# Nanobody design review: an Alcanivoracaceae acyltransferase

A loop lysine is the most distinctive residue of this site on an acyltransferase from Alcanivoracaceae. In the starting model, it pairs with acidic side chains of the nanobody while also lying against a hydrophobic one. All structures and binding outcomes here are computed predictions rather than measurements.

Target sequence: MTPFETYIIRFQRLLSRYRVVKLKVMGATIGSDVQIFRRPIVYHADNLSIGDKVSLNDNFWCNARGGVCIGDDTIIGPNVIIHSANHRYSEPGRLIREQGHTLREVDVGRNVWIGANVTILPGVHISDKVVIAAGAVVNKKIREPGIYAGVPAKKIKDL

Starting nanobody: QVQLVESGGGLVQAGGSLRLSCAASRSMSSFRLIGWYRQAPGKQRELVADISSRGQADYADSVKGRFTIARDNAKNTAYLQMNSLKPEDTAVYYCNAGRGASLASALWGQGTQVTVSS

Predicted starting complex, target first:
Amino acid sequence: MTPFETYIIRFQRLLSRYRVVKLKVMGATIGSDVQIFRRPIVYHADNLSIGDKVSLNDNFWCNARGGVCIGDDTIIGPNVIIHSANHRYSEPGRLIREQGHTLREVDVGRNVWIGANVTILPGVHISDKVVIAAGAVVNKKIREPGIYAGVPAKKIKDL
Amino acid sequence: QVQLVESGGGLVQAGGSLRLSCAASRSMSSFRLIGWYRQAPGKQRELVADISSRGQADYADSVKGRFTIARDNAKNTAYLQMNSLKPEDTAVYYCNAGRGASLASALWGQGTQVTVSS
């Protein structure tokens, strides 16, 4: 590795540390050795908990209003979206914007790999040692280790 | 190894109530989800309710408003309060702990019979 490449790596690590500190100031609980890449967007950061040795790749987007937890050793690909609130919509004669929200926590386990462009919906709990293939939409609890893919995500293989 | 033991089943008249307990032999706080399932004769086992480590509960549509799941991590026990029981609720009820990285297989109890007479 050249001296120039070493310098870039050190600078990128410094920026990651800054992003971690910023989220902690906003109220998030974040463990050690967490790497946060470019442009995280977190709403209600005081309801976000991140364990040790987690990586969040570019454009992590999280609405933690209902609570979001990410377990140790989990790696999250770019453009992942985590929602923890839904608009209510079932009241006849009222605009959706007037019906408020339901809040449901999201819990991502330890040692999970979430692929690029995955969407995780409110109320989802992901067991430890799960792989979510790129582009999947997770709308149900994942209770078993394995590889999950598709819209909606379904188990396609054991690990 | 962690063991789960169900209790509190029995025979009850329609409209009655029962409270099921699921005792864990070790710390329950390590399980991200604890659930109650039931299996009626000749049918597949179905999810009845689950509760997260933070206390967020979800219910099957058939039991919403009648059943309540609770979790007491200090006592290593989960509960299923079953009110307004119907003959259709007759089944063996099982407690299950959701898998984590430290668990190689799903943990199930041995089951407790609930019989609702008309």

Numbering runs sequentially along each chain and follows no antibody scheme. The lysine is target K141, and it meets binder L33, D50 and D58. Around it, the binder's CDR1 loop reaches target D107, H125 and D128, CDR2 reaches C69, R104, E105 and R143, and CDR3 makes a backbone hydrogen bond to D128. Each candidate is compared with the parent sequence, meaning the best design up to that point.

## 1. L33Y

Binder L33, in CDR1, rests against target H125 and K141, and this candidate replaces it with tyrosine. The variant is predicted to behave as a severely compromised binder. It has no reliable pose from which to read contacts, though the large, rigid ring may fit poorly where leucine sits. Leucine stays.

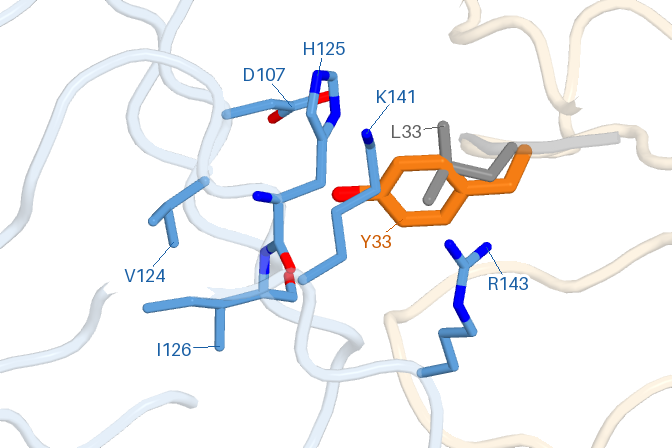
L33Y laid onto the parent's pose near target H125, K141 and R143, with the old side chain gray, the new one orange and target residues blue. The close-ups each come from a single predicted structure, whose polar contacts are dashed; a bond that most other predictions lack is treated as absent in the text.

## 2. L33V

Valine shortens the binder side chain that lies against target H125 and K141. L33V likely makes the nanobody a far looser binder than the parent sequence, and it is not kept. The model cannot place the variant with confidence. Valine is still hydrophobic, which suggests that reach or shape also matters here.

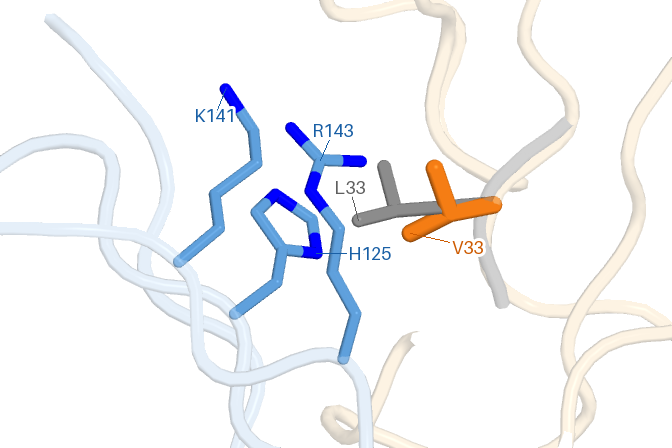
L33V superimposed on the parent's pose, with target H125, K141 and R143.

## 3. L33F

Phenylalanine substitutes a nonpolar ring for the leucine touching target H125 and K141. The predicted effect on binding is strongly negative, so the parent sequence stands. No dependable pose emerges. Since both aromatic residues fare badly, tyrosine's hydroxyl is unlikely to be the sole problem with L33Y.

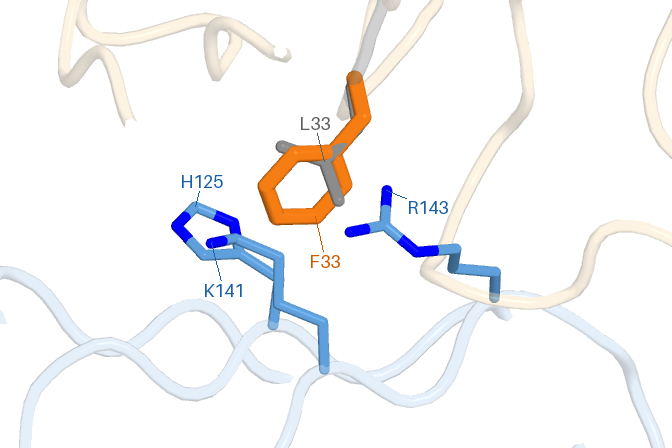
L33F overlaid on the parent's pose beside target H125, K141 and R143.

## 4. L33R

Arginine brings a long, positively charged side chain to the leucine's place against target H125 and K141. With L33R, the binder is expected to hold the target far less firmly, and leucine remains. The pose is uncertain, but a shape mismatch could be compounded by repulsion from target K141 and R143.

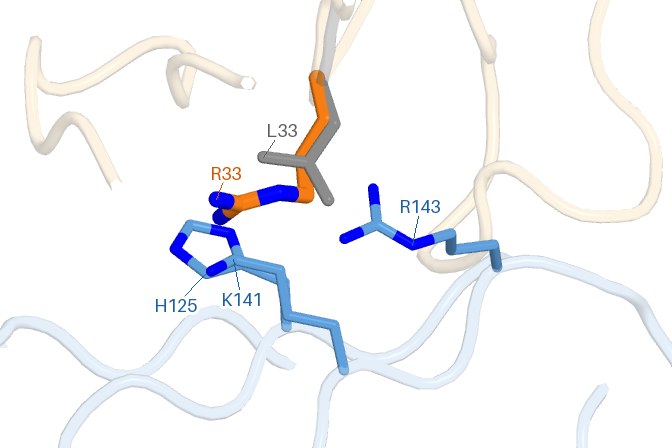
L33R placed on the parent's pose, with target H125, K141 and R143.

## 5. S102D

Binder S102, in CDR3, only grazes target D128, and here it becomes aspartate. What S102D does to predicted binding is strengthen it, and the mutation joins the parent sequence.

D102 makes no persistent contact with the target. Elsewhere, packing is lost between binder L33 and target H125, and between binder D50 and target K141. These contacts do not explain the gain, which might instead reflect loop conformation or longer-range electrostatics.

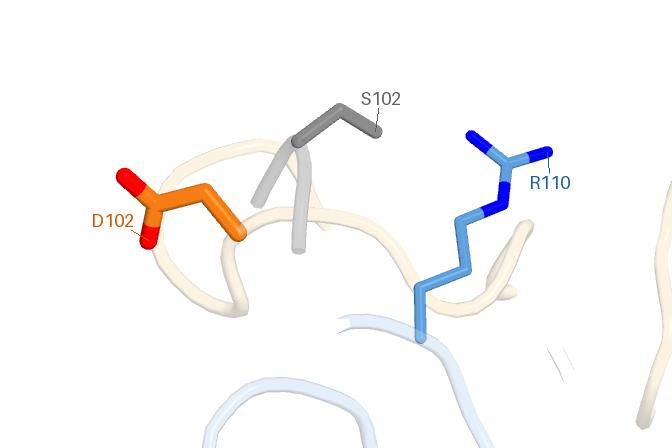
S102D shown with target R110.

## 6. R32K

In the parent sequence, CDR1 residue R32 forms salt bridges with target D107 and D128 and a hydrogen bond to the backbone of target I126. Lysine keeps the charge on a smaller end group. The R32K variant behaves as an improved binder in the prediction and is carried forward.

K32 concentrates on target D107, with both packing and a salt bridge. Binder L33 regains target H125, framework residue Y37 gains a hydrogen bond to target R143, and binder R54 gains one to the backbone of target G66. The slimmer side chain may let the surrounding interface settle more closely.

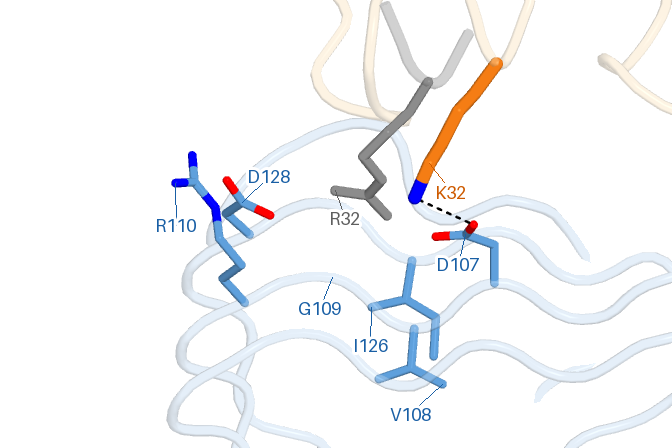
R32K among target residues including D107, I126 and D128.

## 7. D50G

Binder D50, in CDR2, forms salt bridges with target K141 and R143, and glycine removes its side chain altogether. Relative to the parent sequence, D50G is predicted to make a much looser binder and is dropped. The model finds no convincing placement, plausibly because the neighbouring positive charges lose a shared counter-charge.

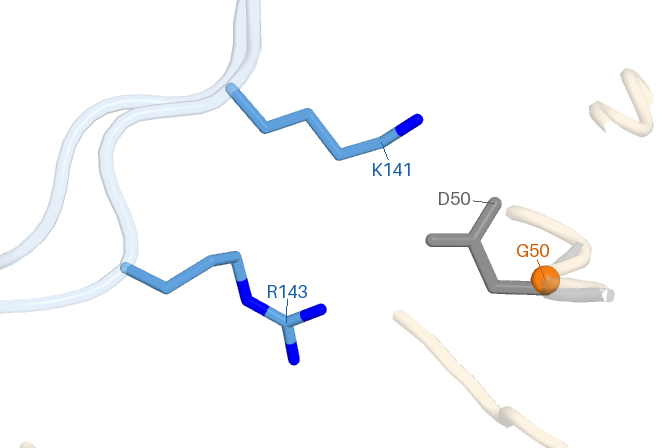
D50G laid onto the parent's pose next to target K141 and R143.

## 8. D50Q

Glutamine offers a longer, neutral amide in place of the aspartate that pairs with target K141 and R143. The computed effect on binding is strongly negative, and aspartate is retained. With no trustworthy pose, the reason is an inference: hydrogen-bonding capacity seems a poor substitute for a compact negative charge.

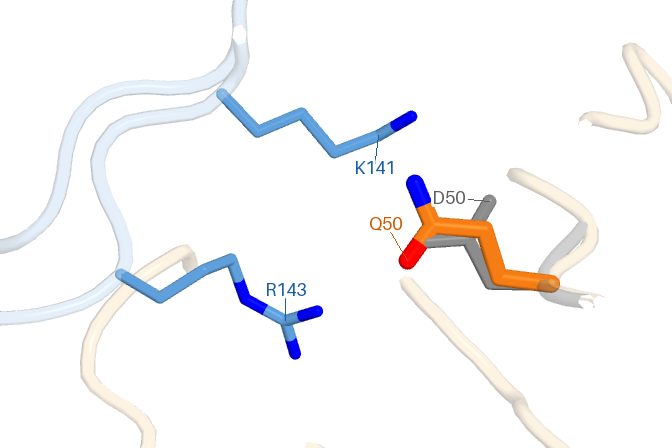
D50Q superimposed on the parent's pose, with target K141 and R143.

## 9. R54Y

Binder R54, in CDR2, lies against target E105, forms a salt bridge with it and hydrogen bonds to the backbone of target G66. With tyrosine there, the binder is predicted to hold the target about as firmly, and the parent sequence keeps arginine.

Y54 preserves only the packing against target E105. Arginine's polar contacts may therefore add little overall, or the ring's broad surface may compensate for their loss.

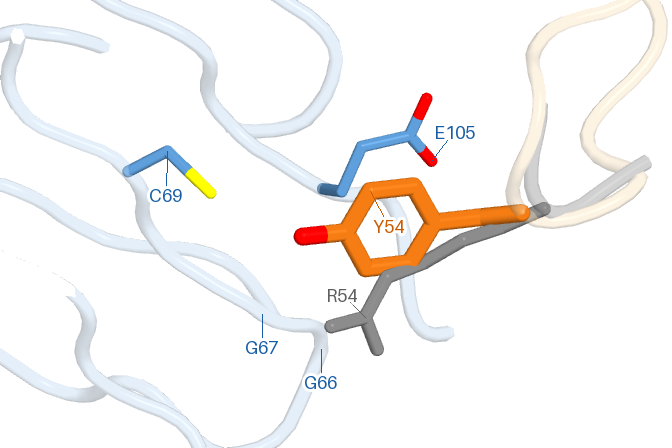
R54Y with target G66, G67, C69 and E105.

## 10. S53R

Binder S53, in CDR2, makes only glancing contact with target E105, and this candidate turns it into arginine. What the mutation does to modelled binding is weaken it greatly, so serine stays.

Despite its complementary charge, R53 also just brushes target E105. Binder R54 loses its hydrogen bond to target G66, while binder A101 loses its packing against target I126 and its backbone hydrogen bond to target R143. The extra bulk may shift the binder without supplying a useful contact.

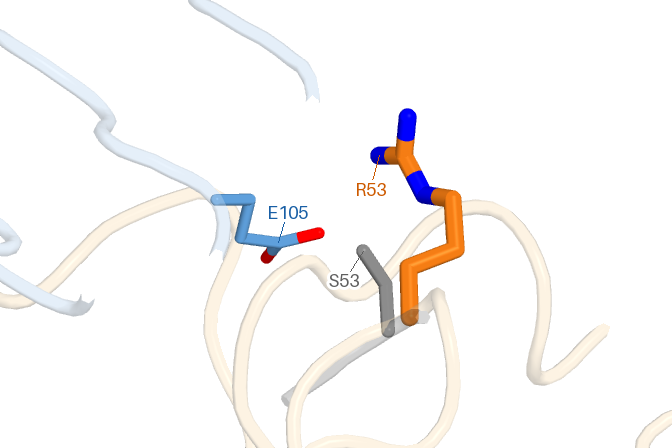
S53R beside target E105.

## 11. L103A

Binder L103, in CDR3, leans on target R143, and their backbones share a hydrogen bond. Alanine trims the side chain to a methyl group. This variant is predicted to behave as a compromised binder and is set aside.

The backbone bond survives, but the packing disappears. Binder R54 also loses its bond to target G66, and binder A101 its contacts with target I126 and R143. Leucine probably helps seat CDR3 by covering part of the target arginine's long side chain.

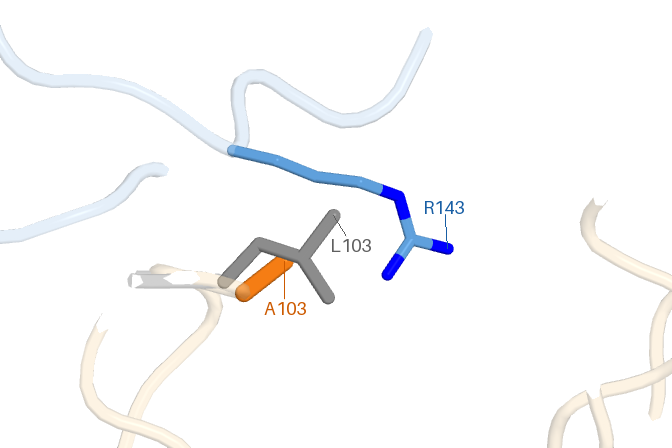
Binder mutation L103A beside target R143.

## 12. D58H

Binder D58, in CDR2, makes salt bridges to target R104 and K141, and it is exchanged for histidine, a mostly neutral ring. D58H likely leaves the nanobody a far looser binder than the parent sequence and is not adopted. Its placement is unreliable, but the loss of a negative partner for these basic residues is a reasonable explanation.

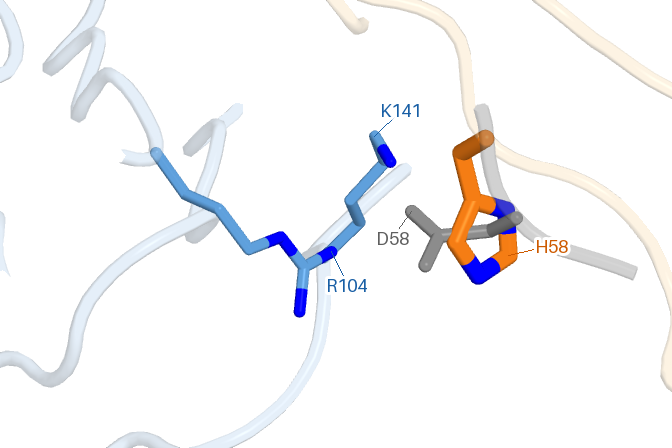
D58H with target R104 and K141.

## 13. D50T

Threonine puts a small, branched alcohol where binder D50 bridges target K141 and R143. The expected effect on binding is sharply negative, leaving the parent sequence unchanged. No credible pose is found. Glycine, glutamine and threonine differ in size and polarity but all lack a charge, which points to the carboxylate as the important feature.

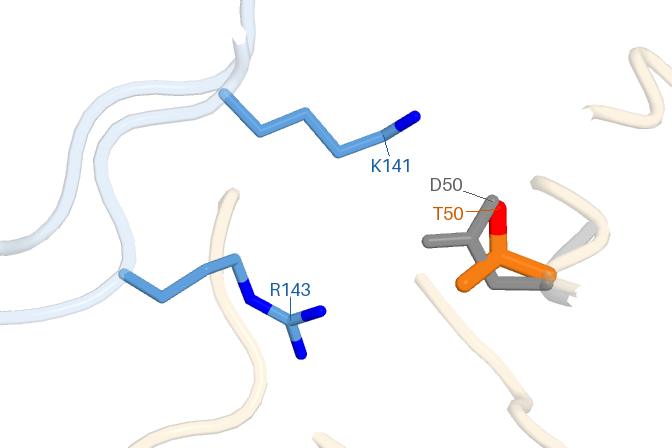
D50T overlaid on the parent's pose near target K141 and R143.

## 14. Q56N

Binder Q56, in CDR2, hydrogen bonds to the backbone of target L103 and rests on target R104. Asparagine shortens it by one methylene. With Q56N, the binder is predicted to hold the target more firmly, and the mutation is carried forward.

N56 keeps both contacts and adds a hydrogen bond to target E105, while binder R54 loses its salt bridge to that glutamate. The shorter amide may be better positioned for this stretch of the target.

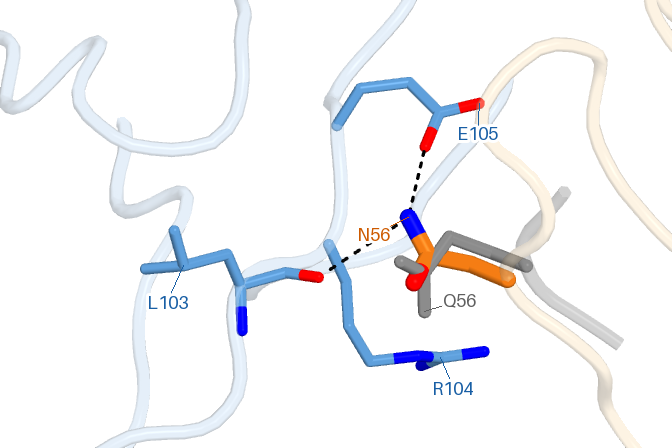
Q56N alongside target L103, R104 and E105.

## 15. L33I

Isoleucine keeps the size of binder L33, which contacts target H125 and K141, but moves its branch closer to the backbone. What L33I does to predicted binding is weaken it severely, and leucine is kept.

I33 still touches both target residues, so the contacts do not account for the drop. Taken with the other replacements here, the result suggests a preference for leucine's particular shape.

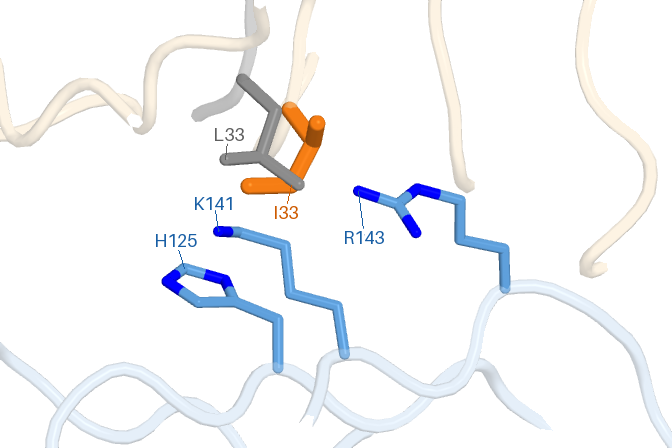
L33I with target H125, K141 and R143.

## The resulting design

The best design combines S102D, R32K and Q56N. It is predicted to bind far better than the starting nanobody, and its interface is modelled with confidence.

Final nanobody: QVQLVESGGGLVQAGGSLRLSCAASRSMSSFKLIGWYRQAPGKQRELVADISSRGNADYADSVKGRFTIARDNAKNTAYLQMNSLKPEDTAVYYCNAGRGADLASALWGQGTQVTVSS

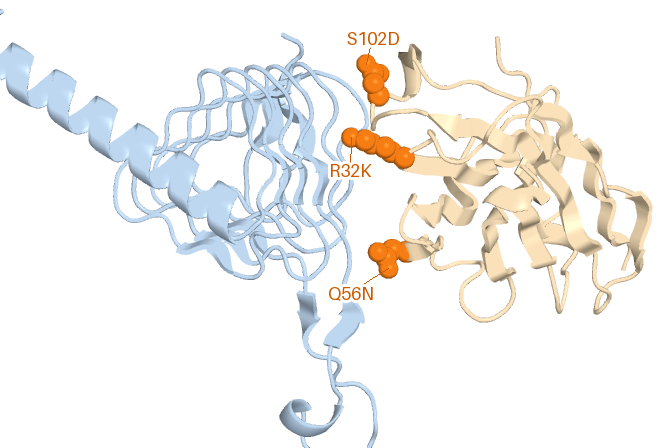
The whole final complex, with the target pale blue, the binder pale orange and side chains that differ from the start as orange spheres.

## What this target wants from a binder

The predictions favor aspartates at binder positions 50 and 58, facing target K141, R143 and R104, together with leucine at 33 against target H125 and K141. Around that core, they prefer lysine to arginine at binder position 32, opposite target D107, and asparagine to glutamine at 56, along target L103 to E105. Leucine at binder position 103 supplies packing against target R143 that alanine lacks. Aspartate at binder position 102 helps without a clear contact, and position 54 accepts arginine or tyrosine against target E105.

The same predictions argue against neutralizing binder D50 or D58, placing arginine at 53, or trimming the leucine at 103. They also disfavor every replacement tried for binder L33, even one as conservative as isoleucine.